# Changing a minibinder's side chains against a bacterial PilZ domain

The binding site on this bacterial PilZ domain-containing protein mixes nonpolar side chains, charged groups and exposed backbone. A binder has to cover the oily surfaces while compensating for the hydrogen bonds that polar groups lose when water is displaced.

Target sequence: MRQHPRITFRSLFRIKVSRAEDDQLIGYVGDISEGGLRMLGDRLLEPGSEHHLRLRMRDRHGEMRHVDIQVTCQWSAENTRTGHIESGLALKGESVAYNRLLADMRYKPAR

Starting 70-residue minibinder: GELLRRFERESTARLRRLLSEGRFSASADEEFLLDFIEEHGVSKEEARRYAERLGEIMERELWAAIEASQ

Predicted complex (target, then binder):
């Protein structure tokens, strides 16, 4: 357990991760890509475990949106610099909604 | 002042690069903020201001990227 004062970085972590079954918040997205995401949470996950997750964020109109995905935990470890428990989660199968989320977040270069 | 403006410029350039690569990385932004704070001796009192400003820049750039994808 960390005893250090923390600088609150909530403004950096806008995509929330919850368990889809009961909507319990379990973490935040640290980074996200086509093949999966790194979740920042407070519990180690078992490598190989499977999870049904809900990613939640506000859209540009301020409305809460969500995307449900299935993932497999690839690894989980504490980041000693930040104190987060990080979990590498690989996307299982395809998700149109997940791909749309990623496309909407990309900076579009001039064509 | 000038240090905060430098932070803002570096943050914006870094975020645009990451977004152009198809990445969203709040973890990398957190690490960048911590590196900047340590490198420049930003006090803990002022660090909240830098974190809030970084979050504002992130939201602006993410919204711009989302709108550009419409």
């Amino acid at each position: 357990m960390r005893q250090h004062p923390r600088i609150t970085f909530r403004s950096l972590f806008r995509i929330k991760v919850s368990r889809a079954e009961d909507d319990q918040l379990i973490g935040y997205v640290g980074d996200i890509s086509e093949g999966g995401l790194r979740m920042l949470g407070d519990r180690l996950l078992e490598p190989g475990s499977e999870h049904h997750l809900r990613l939640r964020m506000r859209d540009r109109h301020g409305e809460m949106r969500h995307v449900d995905i299935q993932v497999t935990c690839q690894w989980s470890a504490e980041n000693t610099r930040t104190g987060h428990i990080e979990s590498g989660l690989a996307l299982k199968g395809e998700s149109v909604a997940y791909n749309r989320l990623l496309a909407d977040m990309r900076y579009k270069p001039a064509r | 002042g000038e240090l905060l403006r430098r932070f803002e410029r570096e943050s914006t350039a870094r975020l645009r690069r990451l977004l152009s690569e198809g990445r969203f990385s709040a973890s990398a932004d957190e690490e960048f903020l911590l590196d900047f704070i340590e490198e420049h001796g930003v006090s803990k009192e002022e660090a909240r201001r830098y974190a809030e400003r970084l979050g504002e820049i992130m939201e602006r750039e993410l919204w711009a990227a989302i709108e550009a994808s419409q």

All structures and binding effects here are predicted by computation, not measured. Each mutant is built from and compared with the working design, the best so far. Residues belong to the binder unless identified as the target's.

## L33Y+R49E+I66V

L33 in helix 2 rests on target F9. In helix 3, R49 has no steady partner, while I66 makes a backbone hydrogen bond with target D104. The combination is expected to hurt. No reliable pose emerges, so contacts cannot explain the loss.

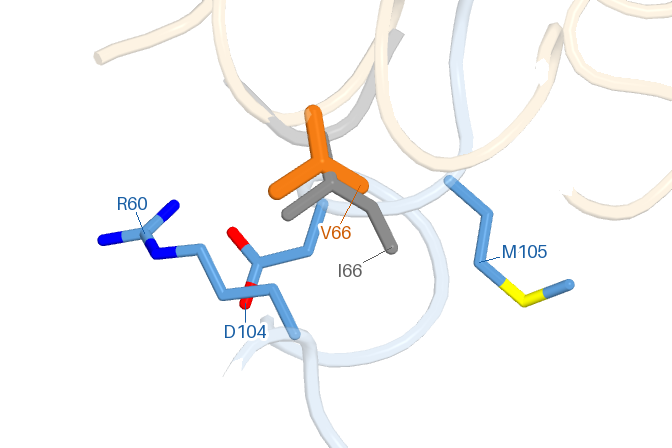
I66V overlaid on the earlier pose near target R60, D104 and M105, with the old side chain gray, the new one orange and target residues blue. These views use one predicted model apiece and draw its polar contacts as dashes; a bond that most other predictions lack is treated as absent in the text.

## F24Y+A64E+E67D

Loop residue F24 nestles against target I15, V29, I32 and M105. In helix 3, A64 lacks a steady contact and E67 touches target R60.

Predicted binding is stronger, and this becomes the working design. Y24 keeps the ring's packing and adds a hydrogen bond to the backbone of target R14, while D67 forms a salt bridge with target R60. Either may contribute; E64 finds no steady partner.

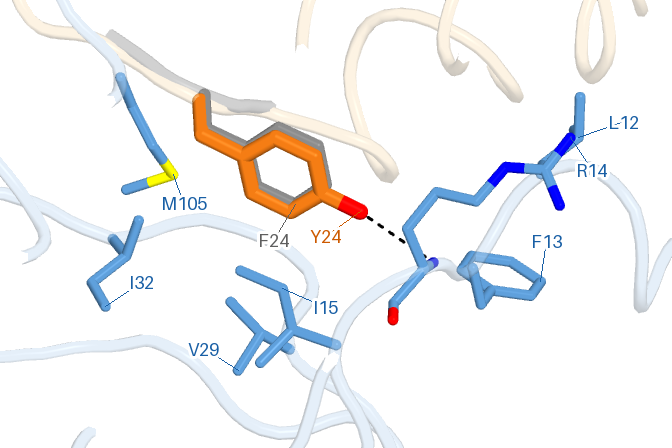
F24Y among target R14, I15, V29, I32 and M105.

## R48V+L54P+I66V

Along helix 3, R48, L54 and I66 contact target I7, L12 and D104, respectively. This mutant is predicted to be severely damaging and cannot be placed confidently. Proline, lacking a backbone NH, may disrupt the helix, though its effect is not isolated.

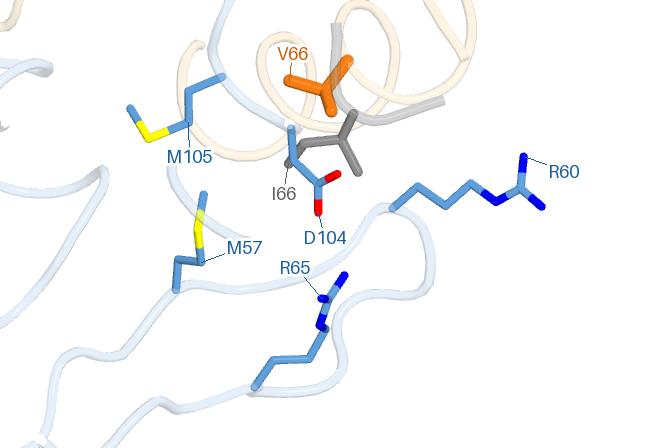
I66V near target M57, D104 and M105.

## A26N+L34W

In helix 2, A26 touches target F13 and bonds backbone to backbone with target G30, while L34 lies against target F9 and R81. Predicted binding is much weaker. There is no dependable pose to inspect, but either larger side chain could crowd the interface.

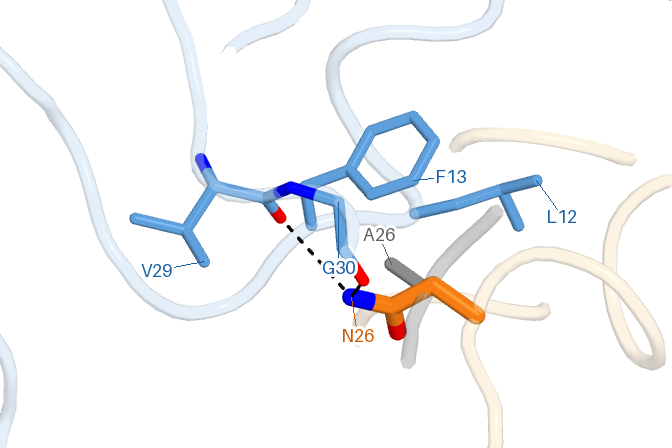
A26N beside target L12, F13, V29 and G30.

## V42L+I66M

V42 sits in a loop without a steady target contact, and I66 leans on target D104. The pair is predicted to be beneficial and is carried forward.

M66 keeps the backbone bond and also reaches target M105, perhaps because unbranched methionine adapts more easily than isoleucine. L42 stays unengaged. Elsewhere, R23 gains a salt bridge with target D31, and S25 and S27 gain bonds to the backbone of target G30, although A65 and S69 lose contacts.

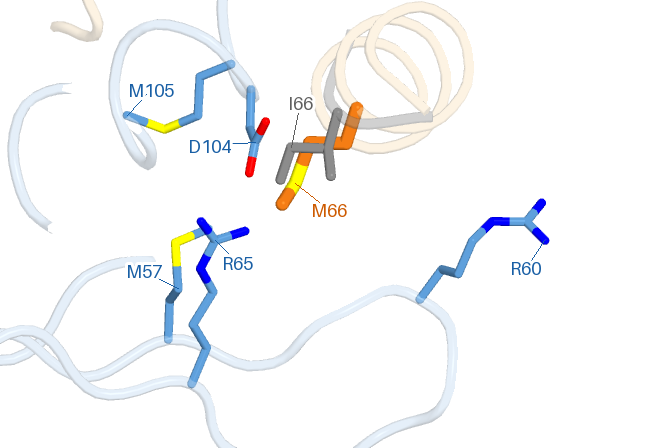
I66M near target M57, D104 and M105.

## L34F+D35S+A47Y

L34 touches target F9 and R81, and D35 forms a salt bridge with that arginine. A47 in helix 3 grazes target I7 and F9. Together the changes are predicted to be deleterious.

The new rings reach further, F34 to target H4 and T82 and Y47 to target P5. However, S35 offers only a hydrogen bond, and R23 loses its pairing with target D31. The lost salt bridges may outweigh the added packing.

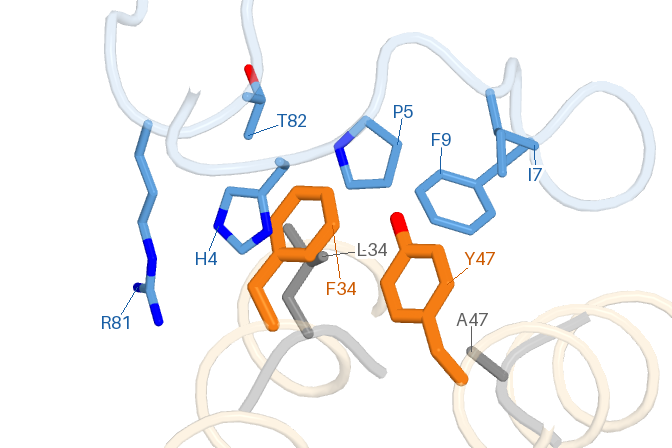
L34F and A47Y with target H4, P5, F9, R81 and T82.

## L19E+R48D

L19 in helix 1 holds target Y107 through packing and a backbone hydrogen bond, whereas R48 just brushes target I7. These changes are expected to hurt badly. E19 only skims target K108, and neighbouring R16 and S20 lose their contacts too. D48 remains peripheral, so detachment from this target loop is the likelier cause.

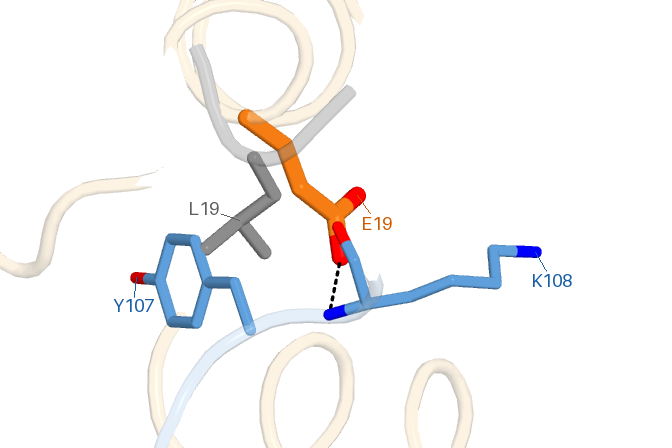
L19E near target Y107 and K108, with the old binder overlaid on the new pose.

## R16W+S27E

R16 in helix 1 lies against target Y107, and S27 in helix 2 hydrogen-bonds to the backbone of target G30. The mutant is predicted to be highly deleterious. Its pose is uncertain, though glutamate may be too long for the close approach that serine allows.

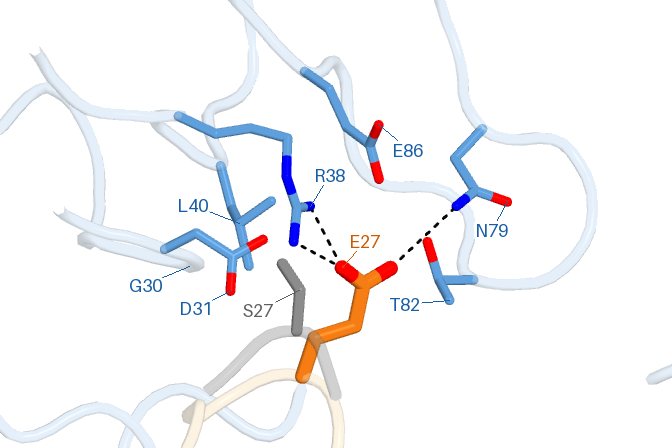
S27E with target G30, D31, R38 and E86.

## L19N+R23D

L19 rests on target Y107, while loop residue R23 pairs with target D31. Predicted binding is weaker.

Both replacements find partners: N19 bonds to the backbone of target Y107, and D23 forms a salt bridge with target R106. These apparently do not repay the loss of the original bridge and of contacts made by R16, S20 and S25.

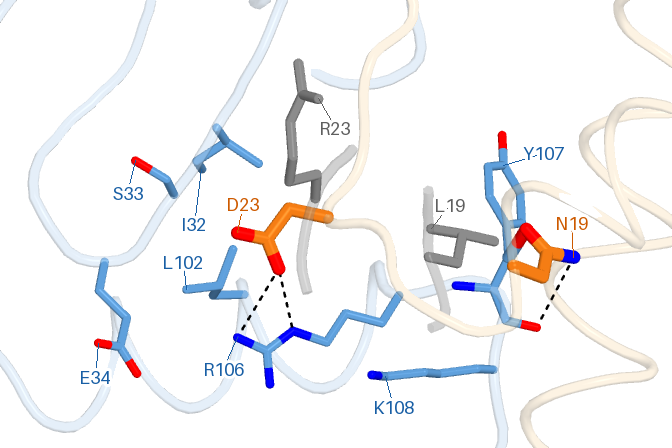
L19N and R23D near target R106, Y107 and K108.

## Y24V+A26K+L34Y

Y24 covers the target's nonpolar patch around I32, A26 meets target F13, and L34 touches target F9 and R81. The set is predicted to be very damaging, and no trustworthy pose results. Removing a well-packed ring while enlarging a closely fitted alanine could spoil the fit, but the effects cannot be separated.

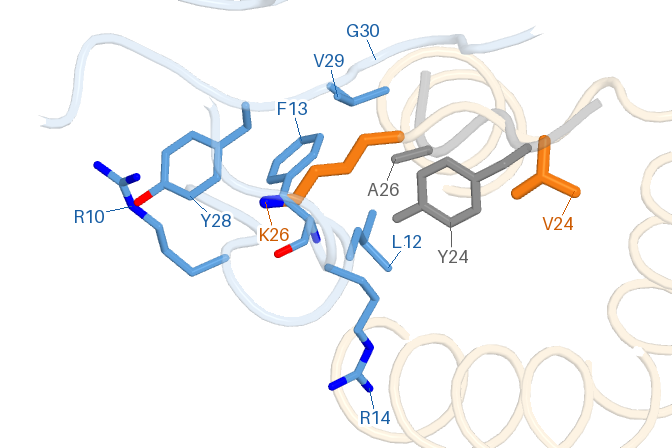
Y24V and A26K overlaid on the earlier pose near target F13, R14, V29 and G30.

## S27T+D29L+K44E

S27 bonds to target G30, nearby D29 grazes target L12, and K44 in helix 3 touches target I7. This combination is expected to help and becomes the working design.

T27 preserves serine's bonds and adds one to target D31, suggesting that a small hydroxyl side chain suits this strand. L29 and E44 have no steady contacts. W63 gains a bond to the backbone of target R58, while Y24 and S25 lose their bonds to target R14 and G30.

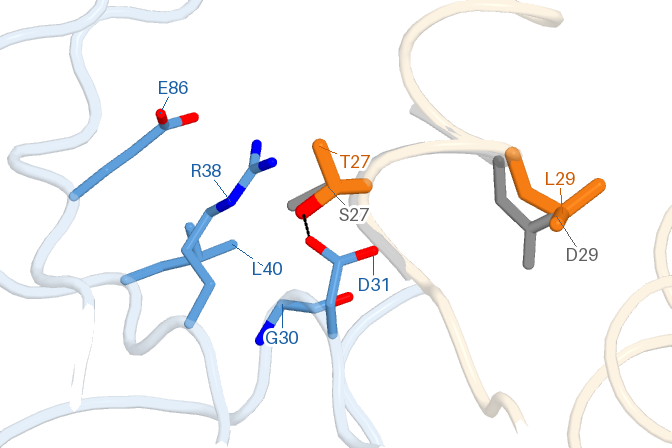
S27T and D29L with target G30, D31, R38 and L40.

## E30F+M66R

E30 in helix 2 hydrogen-bonds to target H84 and touches target L12 and T82. M66 lies against target R65, D104 and M105. Predicted binding is far weaker.

The binder adopts a different pose, with F30 against target F13, Y28, L40 and H84, and R66 disengaged. Altering two separate anchors probably undermines the original arrangement.

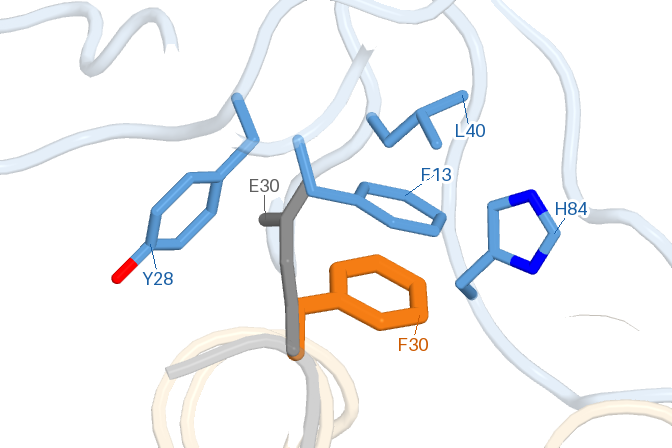
E30F among target F13, Y28, L40 and H84, with the old binder overlaid on the new pose.

## L33Y+G55E+M58F

L33 touches target F9. In helix 3, the G55 backbone bonds to target R14 and M58 covers target L12. The changes are predicted to be damaging.

Y33 and F58 keep their partners, and E55 bonds to the backbone of target R10, S11 and L12, while E30, L34 and A51 lose contacts. The contacts give no clear explanation, although stripping water from glutamate may be costly.

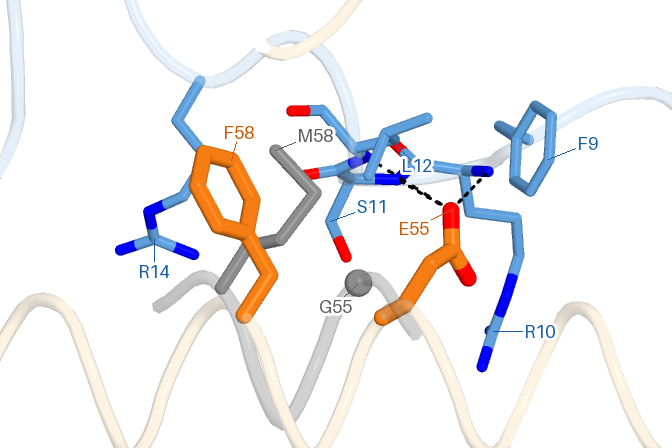
G55E and M58F beside target R10, S11, L12 and R14.

## R16A+E56Y+D67Y

R16 packs against and hydrogen-bonds to target Y107. In helix 3, E56 skims target R14 and D67 pairs with target R60. This mutant is expected to hurt considerably.

Neither A16 nor Y56 holds a steady contact, and Y67 touches target D59 and R60 without a salt bridge. Loosening both the helix 1 contact and the charge pair probably contributes.

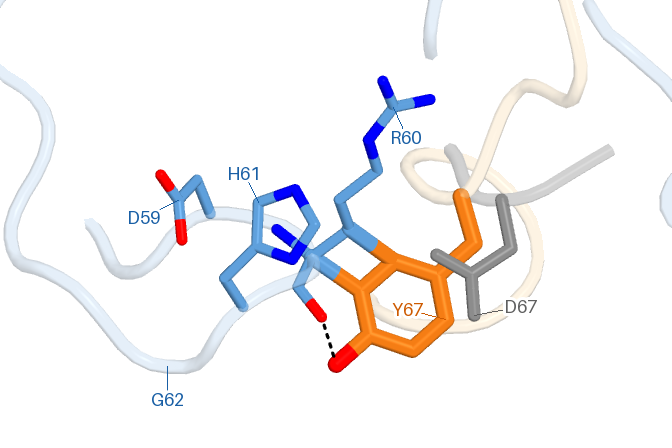
D67Y near target D59, R60 and H61.

## S20Y+S25D+L34D

The backbone of S20 in helix 1 bonds to target R106, loop residue S25 bonds to target D31, and L34 touches target F9 and R81. The result is predicted to be strongly deleterious.

Y20 adds packing against target Y107 and P109. However, D25 puts a negative charge beside target D31, the R23 salt bridge disappears, and D34 scarcely reaches target R81. Repulsion and the loss of leucine's packing are both plausible causes.

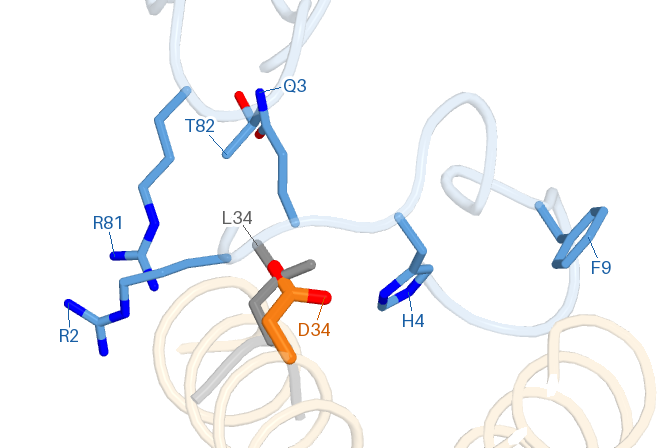
L34D near target F9, R81 and T82.

## E30R+E31Q

E30 hydrogen-bonds to target H84, while its neighbour E31 only brushes target R81. Predicted binding is substantially weaker.

R30 forms a salt bridge with target E86 but gives up the histidine bond, and the bridges made by R23 and D35 vanish. Reversing the charge may disturb more of the polar network than the new pair can replace.

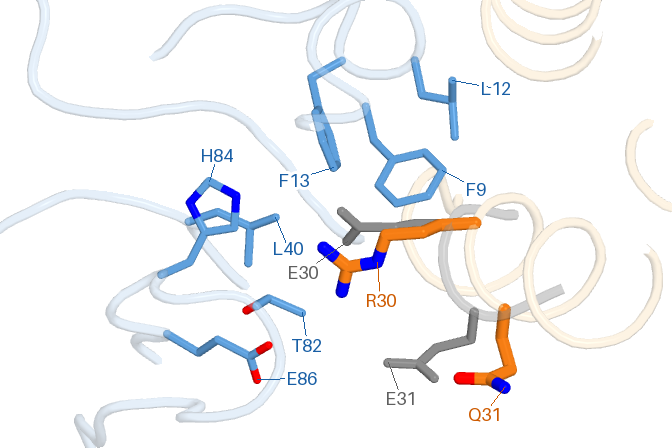
E30R and E31Q with target F9, L12, H84 and E86.

## S20Y+A51G

S20 bonds through its backbone to target R106. A51 in helix 3 does likewise with target S11 and touches target T8 and F9. The pair is predicted to be advantageous and is kept.

Both backbone bonds survive. Y20 again covers target Y107 and P109, which may outweigh the packing lost at G51, and E64 gains a salt bridge with target R60. S20Y thus appears in mutants with opposite outcomes, a reason to be cautious when judging one change from a group.

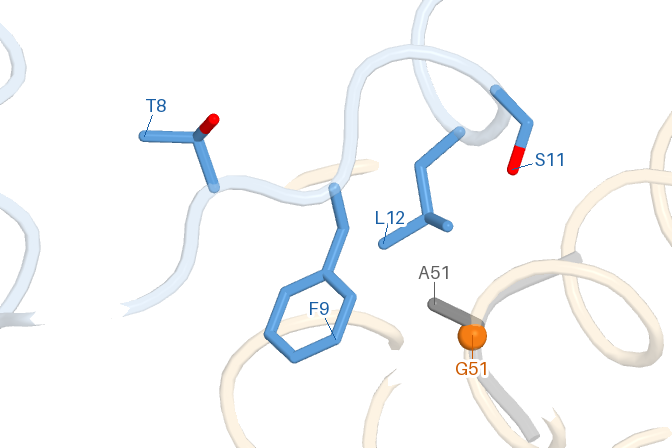
A51G beside target T8, F9, S11 and L12.

## A26S+E31R+L62A

A26 meets target F13, E31 grazes target R81, and L62 in helix 3 lies against target M57 and M105. These changes are expected to hurt greatly.

S26 adds a bond to the backbone of target L12 and R31 stays marginal, but A62 hardly reaches the target. Lost packing against the methionines is a likely contributor, along with lost polar contacts at R16, Y20 and E64.

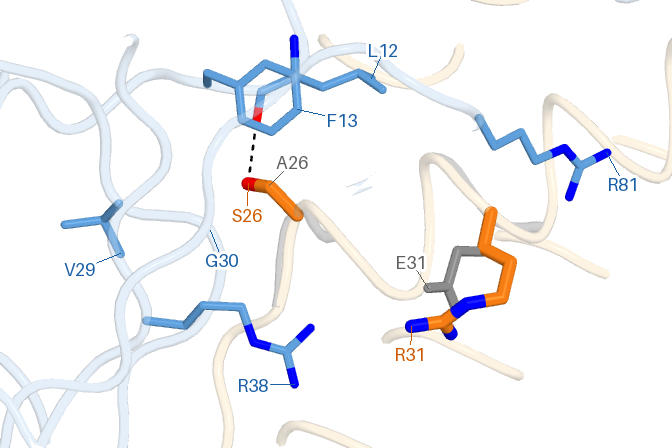
A26S and E31R with target L12, F13, G30 and R81.

## The resulting design and what the target wants

The best design overall carries S20Y+F24Y+S27T+D29L+V42L+K44E+A51G+A64E+I66M+E67D. Its predicted binding is much stronger than the starting design's, and its interface is modelled with confidence.

Final sequence: GELLRRFERESTARLRRLLYEGRYSATALEEFLLDFIEEHGLSEEEARRYGERLGEIMERELWEAMDASQ

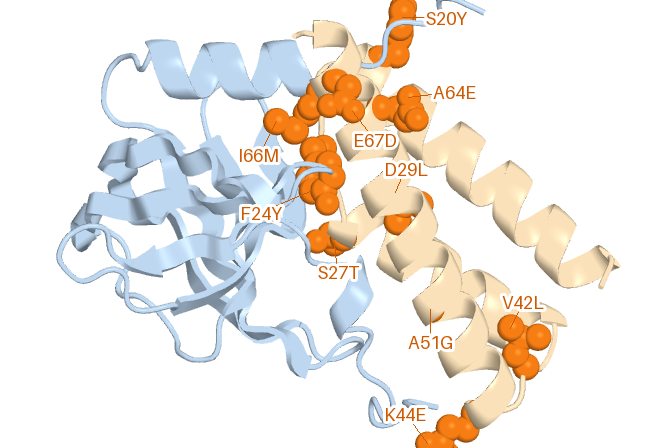
The final complex, with the target pale blue, the binder pale orange and side chains that differ from the start as orange spheres.

Every mutant combines changes, so preferences at single positions are inferences. The predictions favor an aromatic ring at binder position 24 against target I15, I32 and M105, with L62 and flexible M66 covering target M57 and M105. They also favor R16, L19 and Y20 around target Y107, leucines at 33 and 34 beside target F9 and R81, and nonpolar L54 and M58 over target L12.

Along the target strand from G30 to I32, the predictions favor backbone pairing supported by small side chains: alanine at binder position 26 and hydroxyls at 25 and 27. Charges do best when matched, with R23 facing target D31, D35 and E38 facing target R81, and E64 and D67 facing target R60. E30 supplies the hydrogen bond to target H84.

The predictions disfavor acids at binder positions 19, 25 and 27, bulk at 26, proline within helix 3, shrinking 24 or 62, and trading established salt bridges for extra contact area.